A largely β-stranded surface that mixes aromatic and aliphatic side chains with charged ones poses a problem of fit: a binder has to cover the nonpolar groups without stranding the polar ones away from water. Here that surface belongs to a YokE-like PH domain-containing protein from Bacillaceae, and the binder is a 120-residue nanobody. Every structure and binding outcome below is computed, and none comes from a measurement.

Target sequence: MNRKITLQQDENVLSSLTGLFESFDGMQNVYFGDLFLTNKRIFVVSNKLINVKVSLWFEGEKVGNVGHSKLIVGEHRITVRWTYKGNLHHFMKTFQQLNVNA

Starting nanobody: QWQLVESGGGLVQAGGSLRLSCTASGFTVRNYLMGWYRQTAGNEREWVALILSDGVTGYADSVKGRFTISRDNAKNTVYLQMNSLKPEDTAVYYCTALDINSDDYGRLYWGQGTPVTVSS

Predicted structure:
């Protein structure tokens, strides 16, 4: 079902990037589009279609990062390979701040 | 039948240059996000370069300033010009295509690879 992203109650977008992202969940997947960071999840939206392609909720998961470009949510890894728009440093810093007391 | 065929790999001395070619059949390269990956033995495939349908290009930090991706739509071909080659550029180079307009978004199409060896 293709439609606009619906945020949950009390979910706010904190940062976003447009670029090339790799997702690894046992298979390598590659996305070009928007990566959103909210207070509750990270998710990827297709740049050409307003479809959520991957949604990784933080609740109940171990959350962290590796270096300057890899995000870990539970058993899933997202790597930011290339940023077309947005500030990767700010995105990663914001993501790390969600993990301050983890 | 969709196919990506790489060519132009080989043995070159450090400091030298190579141009890799990737010719597509069964689809039009201008409609896809085209790119190059490379792989050394025992490692995951590493992204190298991409070119968007509008001509915007991107590069991994390790190759920026030395490698140039380009596209010839009339020949349905993408190129990777590799200059100032170093031994650490030794890898099998793969051409890739990503269909950003389909619901199968998120899966790369891969060529068979062309080996590049850079000797010191």

Numbering is sequential along each chain rather than by an antibody scheme, and all edits are in the binder. At the start, framework Trp47 and CDR2 residues Leu50, Leu52 and Val56 gather around target Trp82. Binder Leu33 and Leu52 meet target Phe32, binder Tyr37 hydrogen-bonds to target Glu22, and CDR3 reaches target Val30 through Leu108 and the backbone of Gly106.

Trial 1 makes L33N, and the variant is predicted to bind worse than the starting design. In CDR1, Leu33 rests against target Phe32, whereas asparagine only grazes it. Binder Leu98 gains contact with that ring, but apparently does not compensate for placing a polar amide beside it.

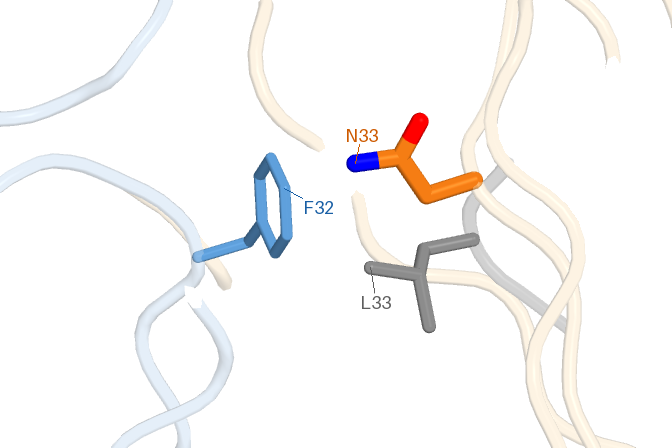
L33N beside target Phe32, with the old side chain in gray, the new one in orange and the target in blue. The close-ups each come from a single predicted structure, whose polar contacts are dashed; some don't hold up in repeat predictions, and the text doesn't count them.

Trial 2 makes L108M, and the computed verdict is roughly neutral for binding. Both side chains lie against target Val30 from CDR3, so the flexible thioether seems to offer nothing beyond what leucine supplies. The starting design remains the running best.

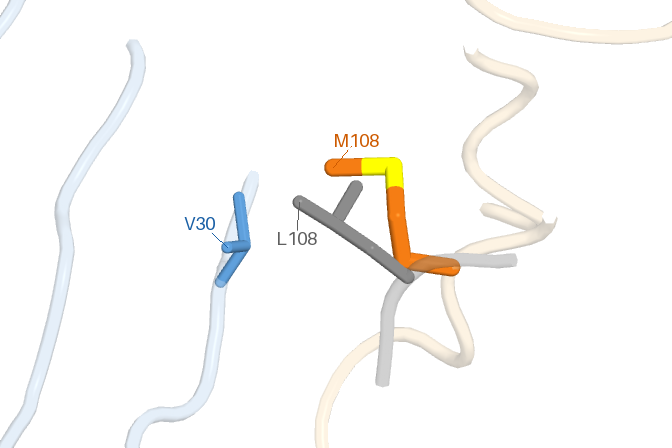
L108M beside target Val30.

Trial 3 combines S53T/Y105R/R107Q/L108F, and predicted engagement of the target intensifies. Position 53 in CDR2 has no steady contact either way. In CDR3, position 105 trades a faint contact with target Tyr31 for one with Lys53, position 107 stops brushing target Met27, Asn29 and Val30, and Phe108 keeps the contact with Val30. This trial cannot apportion credit, and all four edits enter the running best.

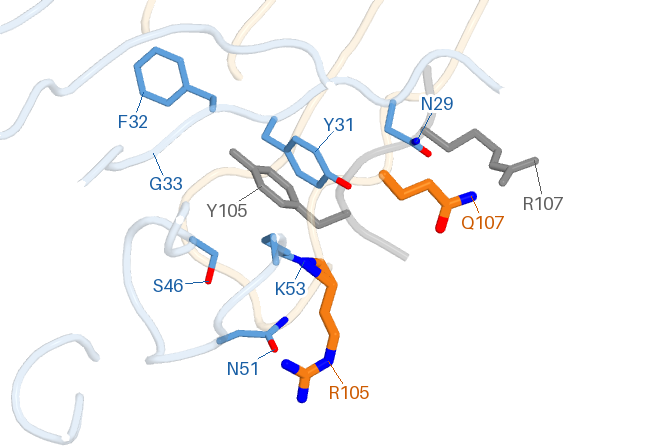
Y105R and R107Q, with target residues including Asn29, Tyr31 and Lys53.

Trial 4 makes D99G, which is expected to bind worse than the running best. Neither residue at this CDR3 position holds a target contact, so the contacts do not explain the loss. Glycine may loosen the loop.

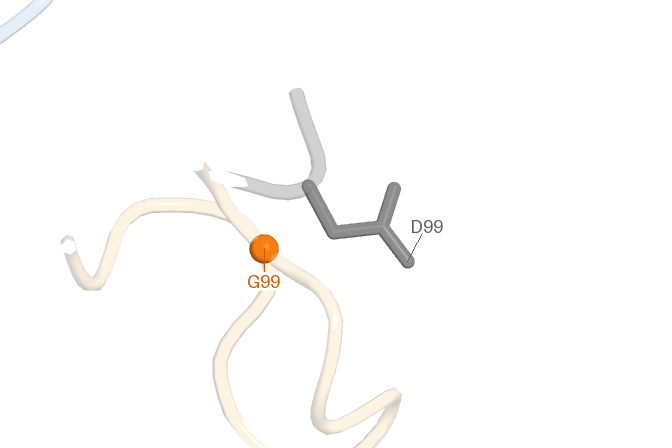
D99G, with no target residue near enough to be drawn.

Trial 5 makes L52R, modelled as strongly destabilizing for binding. Leu52 spans target Phe32, Trp82 and Tyr84. Arginine keeps the latter two but gives up Phe32, and binder Val56 loses Tyr84. A long, charged side chain probably fits among these rings less well than a compact hydrocarbon.

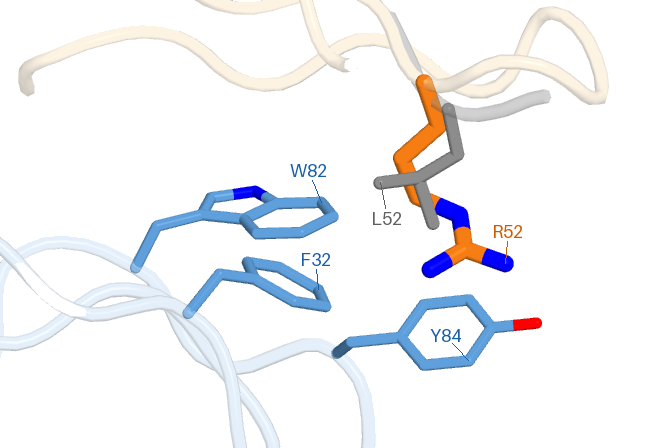
L52R among target Phe32, Trp82 and Tyr84.

Trial 6 makes V56W, and computed engagement wanes sharply. Val56 sits against target Trp82 and Tyr84, while the variant cannot be placed reliably on the target. Its contacts are therefore unknown, although an indole may simply be too large for the space that valine fills.

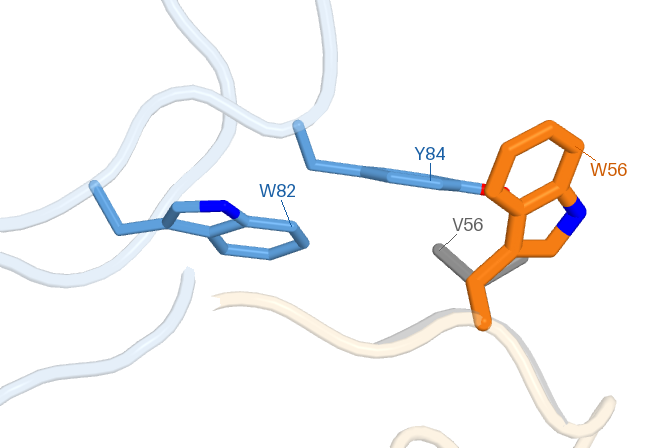
V56W laid onto the earlier design's pose, beside target Trp82 and Tyr84.

Trial 7 pairs L50R/G58L in CDR2, and the variant is predicted to bind far worse. Beforehand, Leu50 contacts target Leu20 and Trp82, and Gly58 just reaches Trp82. Afterward, no dependable binding geometry emerges. Charge in a nonpolar patch, added bulk at 58, or both could be responsible.

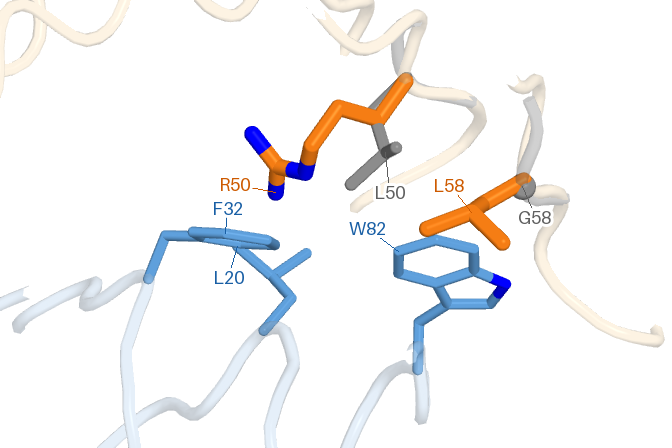
L50R/G58L laid onto the earlier design's pose, with target Leu20, Phe32 and Trp82.

Trial 8 pairs Y32E/G58A, and the computed verdict is stabilizing for binding. Binder position 32 in CDR1 has no steady contact before or after, but Ala58 settles against target Trp82, which glycine only skims. A methyl group filling a small gap is a plausible cause, though it is not tested alone. Both edits are carried forward.

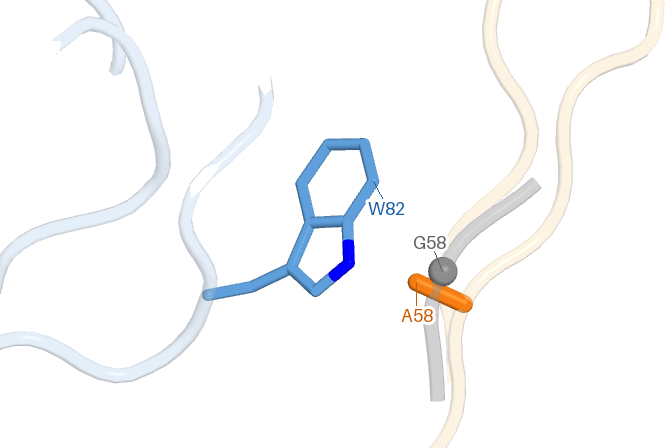
G58A beside target Trp82.

Trial 9 pairs L98A/Q107P in CDR3, and predicted engagement wanes. Shortening Leu98 removes its contact with target Phe32, while position 107 stays uninvolved and binder Arg105 gains contact with target Ser46. The cost may lie in uncovering the ring or in proline's restriction of the backbone.

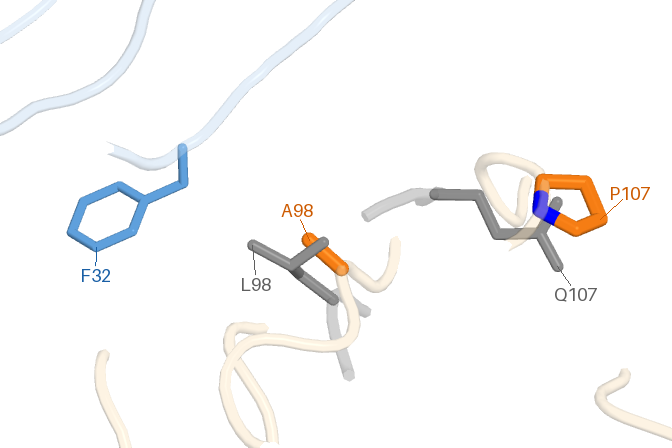
L98A/Q107P with target Phe32.

Trial 10 combines L50Y/L52V/S102N/F108G, which is expected to bind far worse. In the running best, the two leucines together cover target Leu20, Phe32, Trp82 and Tyr84, Ser102 has a backbone hydrogen bond with target Asn47, and Phe108 lies across target Val30, Tyr31 and Phe32. The variant has no trustworthy placement, and no single edit can be blamed.

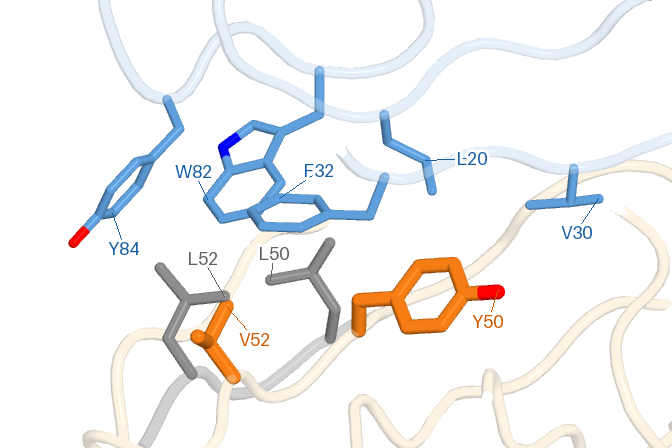
L50Y and L52V with target Leu20, Val30, Phe32, Trp82 and Tyr84.

Trial 11 pairs L52V/G106N, modelled as destabilizing for binding. Valine keeps target Trp82 but not Phe32 or Tyr84, suggesting insufficient reach. Asn106 loses glycine's light contacts with target Val30, Ser46 and Lys53, and binder Phe108 leaves target Tyr31. A close approach of like charges, binder Glu44 and target Glu22, also disappears without rescuing the variant.

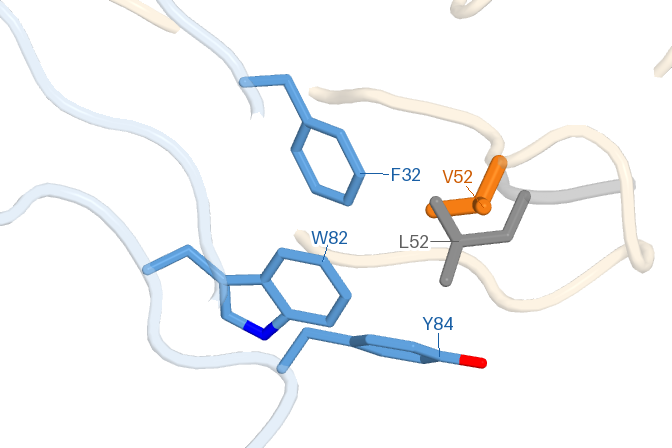
L52V among target Phe32, Trp82 and Tyr84.

Trial 12 makes G106L, and computed engagement falls steeply. Leucine replaces glycine's glancing contacts with a firm one to target Tyr31, but binder Phe108 loses that same residue. The new side chain may displace its neighbor, or the loop may need a conformation that glycine adopts more easily.

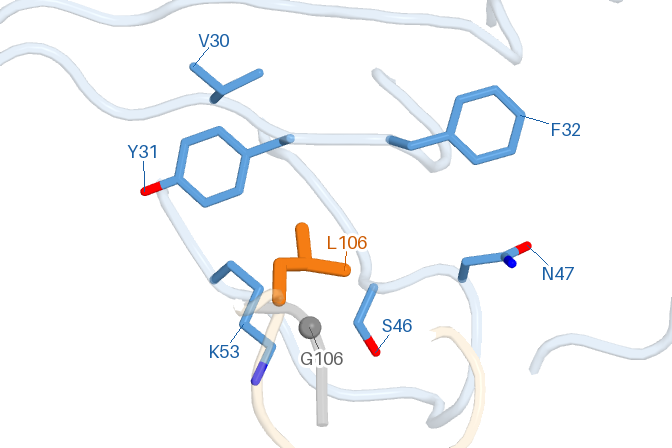
G106L with target Val30, Tyr31, Phe32, Ser46, Asn47 and Lys53.

Trial 13 makes V29S, and the variant is predicted to bind better. Neither valine nor serine at this CDR1 position steadily touches the target, so any benefit is presumably indirect, perhaps through loop shape. The edit joins the running best.

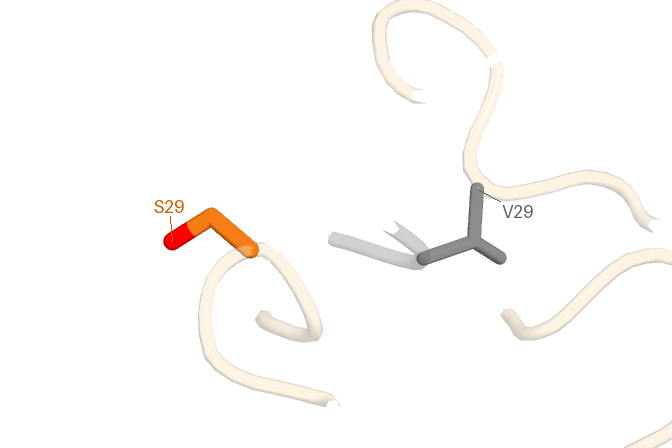
V29S with the old binder laid onto the new pose and no target residue near enough to be drawn.

Trial 14 combines D54L/A58V/L98K/I100L, and the computed verdict is strongly destabilizing. The edits replace CDR2 Asp54, which hydrogen-bonds to target Tyr84, enlarge Ala58 beside target Trp82, and put a charge where Leu98 meets target Phe32. Ile100 in CDR3 has no steady contact to lose. With the variant's placement uncertain, these possible costs cannot be separated.

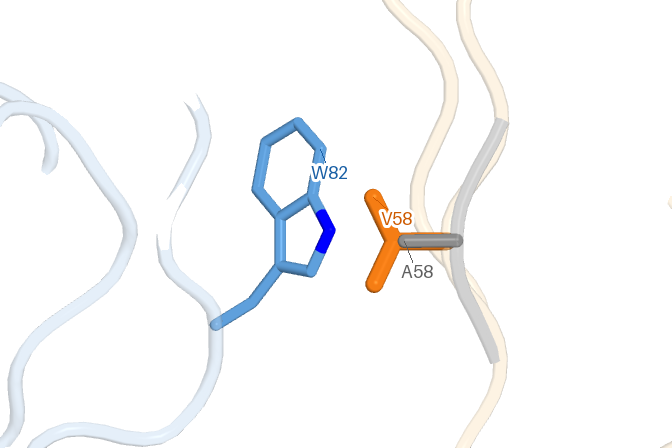
A58V laid onto the earlier design's pose, beside target Trp82.

Trial 15 makes A58F, and predicted engagement drops sharply. Alanine fits against target Trp82, whereas the phenylalanine variant finds no convincing arrangement on the target. Because this edit stands alone, it suggests that the space admits a methyl group but not a ring.

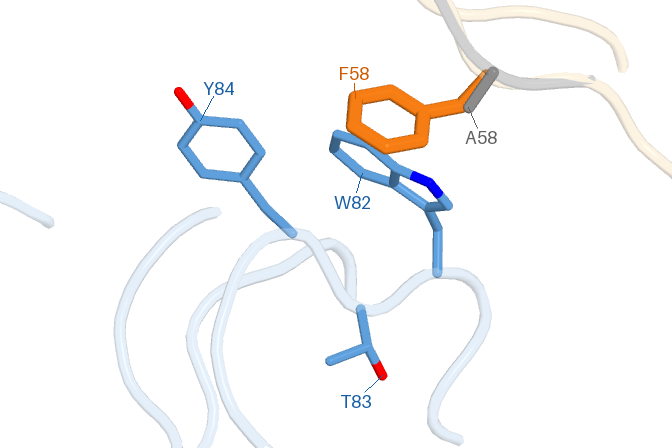
A58F laid onto the earlier design's pose, with target Trp82, Thr83 and Tyr84.

Trial 16 makes R30S, which is expected to bind about equally. This CDR1 position makes no lasting target contact with either residue, so its charge appears to matter little. The running best retains arginine.

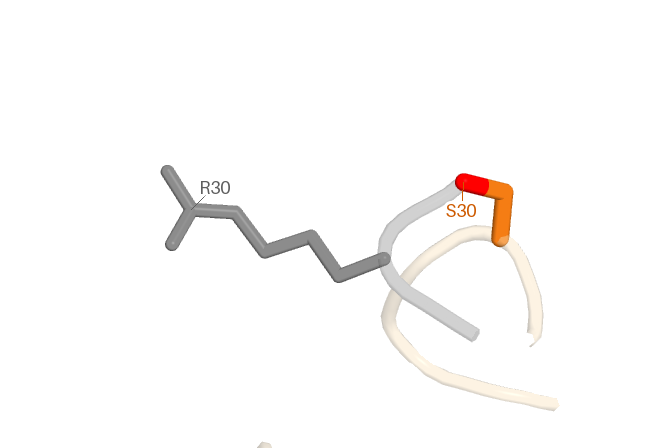
R30S, with no target residue close enough to be shown.

Trial 17 combines L52G/A58M/S102L/G106N, modelled as strongly destabilizing for binding. Gly52 loses target Phe32, Trp82 and Tyr84. Although Met58 still meets Trp82, binder Leu50 and Val56 both lose it, and Val56 also leaves Tyr84. Position 102 has no steady contact either way, while the faint contacts of 106 move from target Ser46 and Lys53 to Asn29 and Val30. Together the edits appear to unseat much of CDR2.

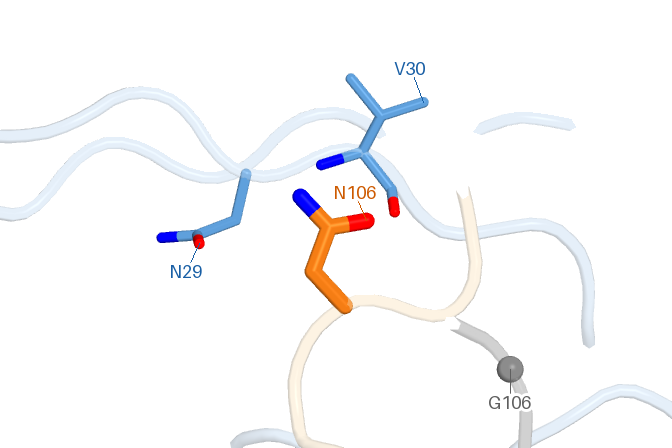
G106N with target Asn29 and Val30, the old binder laid onto the new pose.

Trial 18 pairs L52V/D54T, and computed engagement wanes. Val52 holds none of the three target rings that leucine spans, and Thr54 lacks aspartate's hydrogen bond to target Tyr84. Either loss could account for the result.

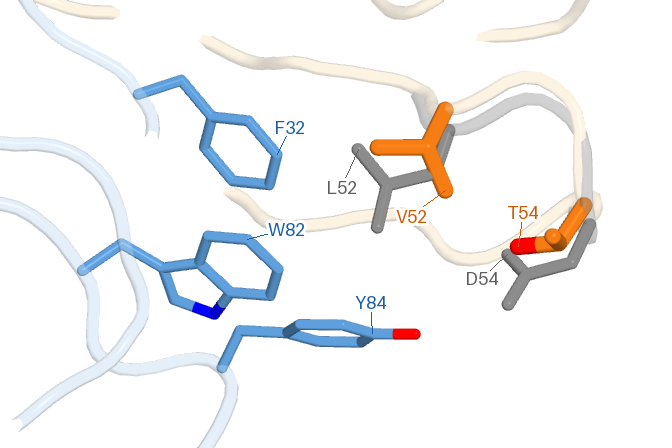
L52V/D54T with target Phe32, Trp82 and Tyr84.

Trial 19 makes F108L, and the variant is predicted to bind worse. Leucine keeps target Val30 and forms a backbone hydrogen bond with it, but gives up target Tyr31 and Phe32, although binder Gln107 picks up Tyr31. This reversal isolates one edit from trial 3 and suggests that, in the present background, the broader ring is worth more than those gains.

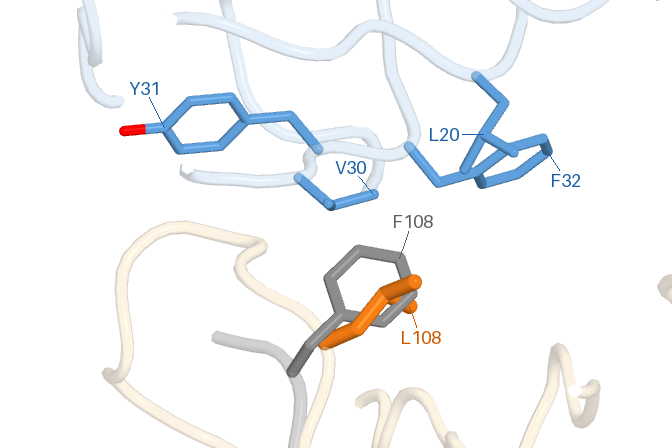
F108L with target Leu20, Val30, Tyr31 and Phe32.

The overall best is the design from trial 13, carrying V29S/Y32E/S53T/G58A/Y105R/R107Q/L108F. It is predicted to bind far better than the start, with moderate confidence in the modelled interface.

Final nanobody: QWQLVESGGGLVQAGGSLRLSCTASGFTSRNELMGWYRQTAGNEREWVALILTDGVTAYADSVKGRFTISRDNAKNTVYLQMNSLKPEDTAVYYCTALDINSDDRGQFYWGQGTPVTVSS

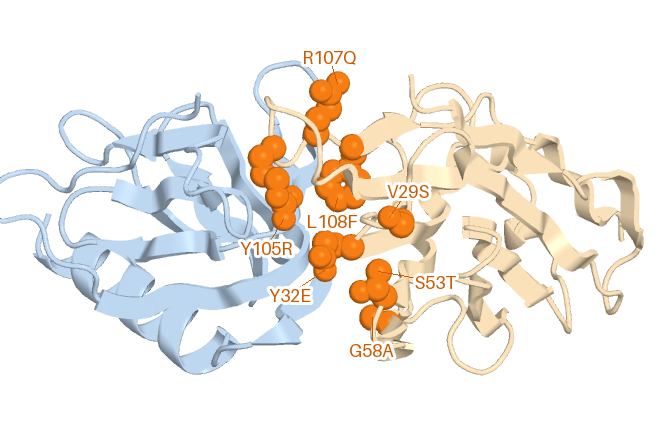
The final complex, with the target in pale blue, the binder in pale orange and side chains that differ from the start as orange spheres.

The predictions favor a binder that covers target Phe32, Trp82 and Tyr84 with closely sized nonpolar side chains. In CDR2, this means leucine at 52 to span all three rings, valine at 56, and probably leucine at 50 and alanine at 58, with Asp54 hydrogen-bonding to Tyr84. Binder Leu33 and Leu98 add cover for Phe32. In CDR3, the models also prefer phenylalanine at 108 across target Val30, Tyr31 and Phe32, with glycine nearby at 106.

The framework contributes contacts that no trial tests. Tyr37 hydrogen-bonds to target Glu22, Glu44 forms a salt bridge with target Arg77 despite lying near Glu22, Trp47 meets target Leu20, Arg81 and Trp82, and Trp110 meets target Val30.

The predictions disfavor a polar amide at 33, charge or shortening at 52, large rings at 56 or 58, a bulky side chain at 106 and glycine at 99. Positive charge at 50 or 98 is also suspect, though seen only alongside other edits. Added hydrophobic surface appears to help only where there is room for it, and residues without steady target contacts, such as binder Ser29 and Asp99, can still shift predicted binding.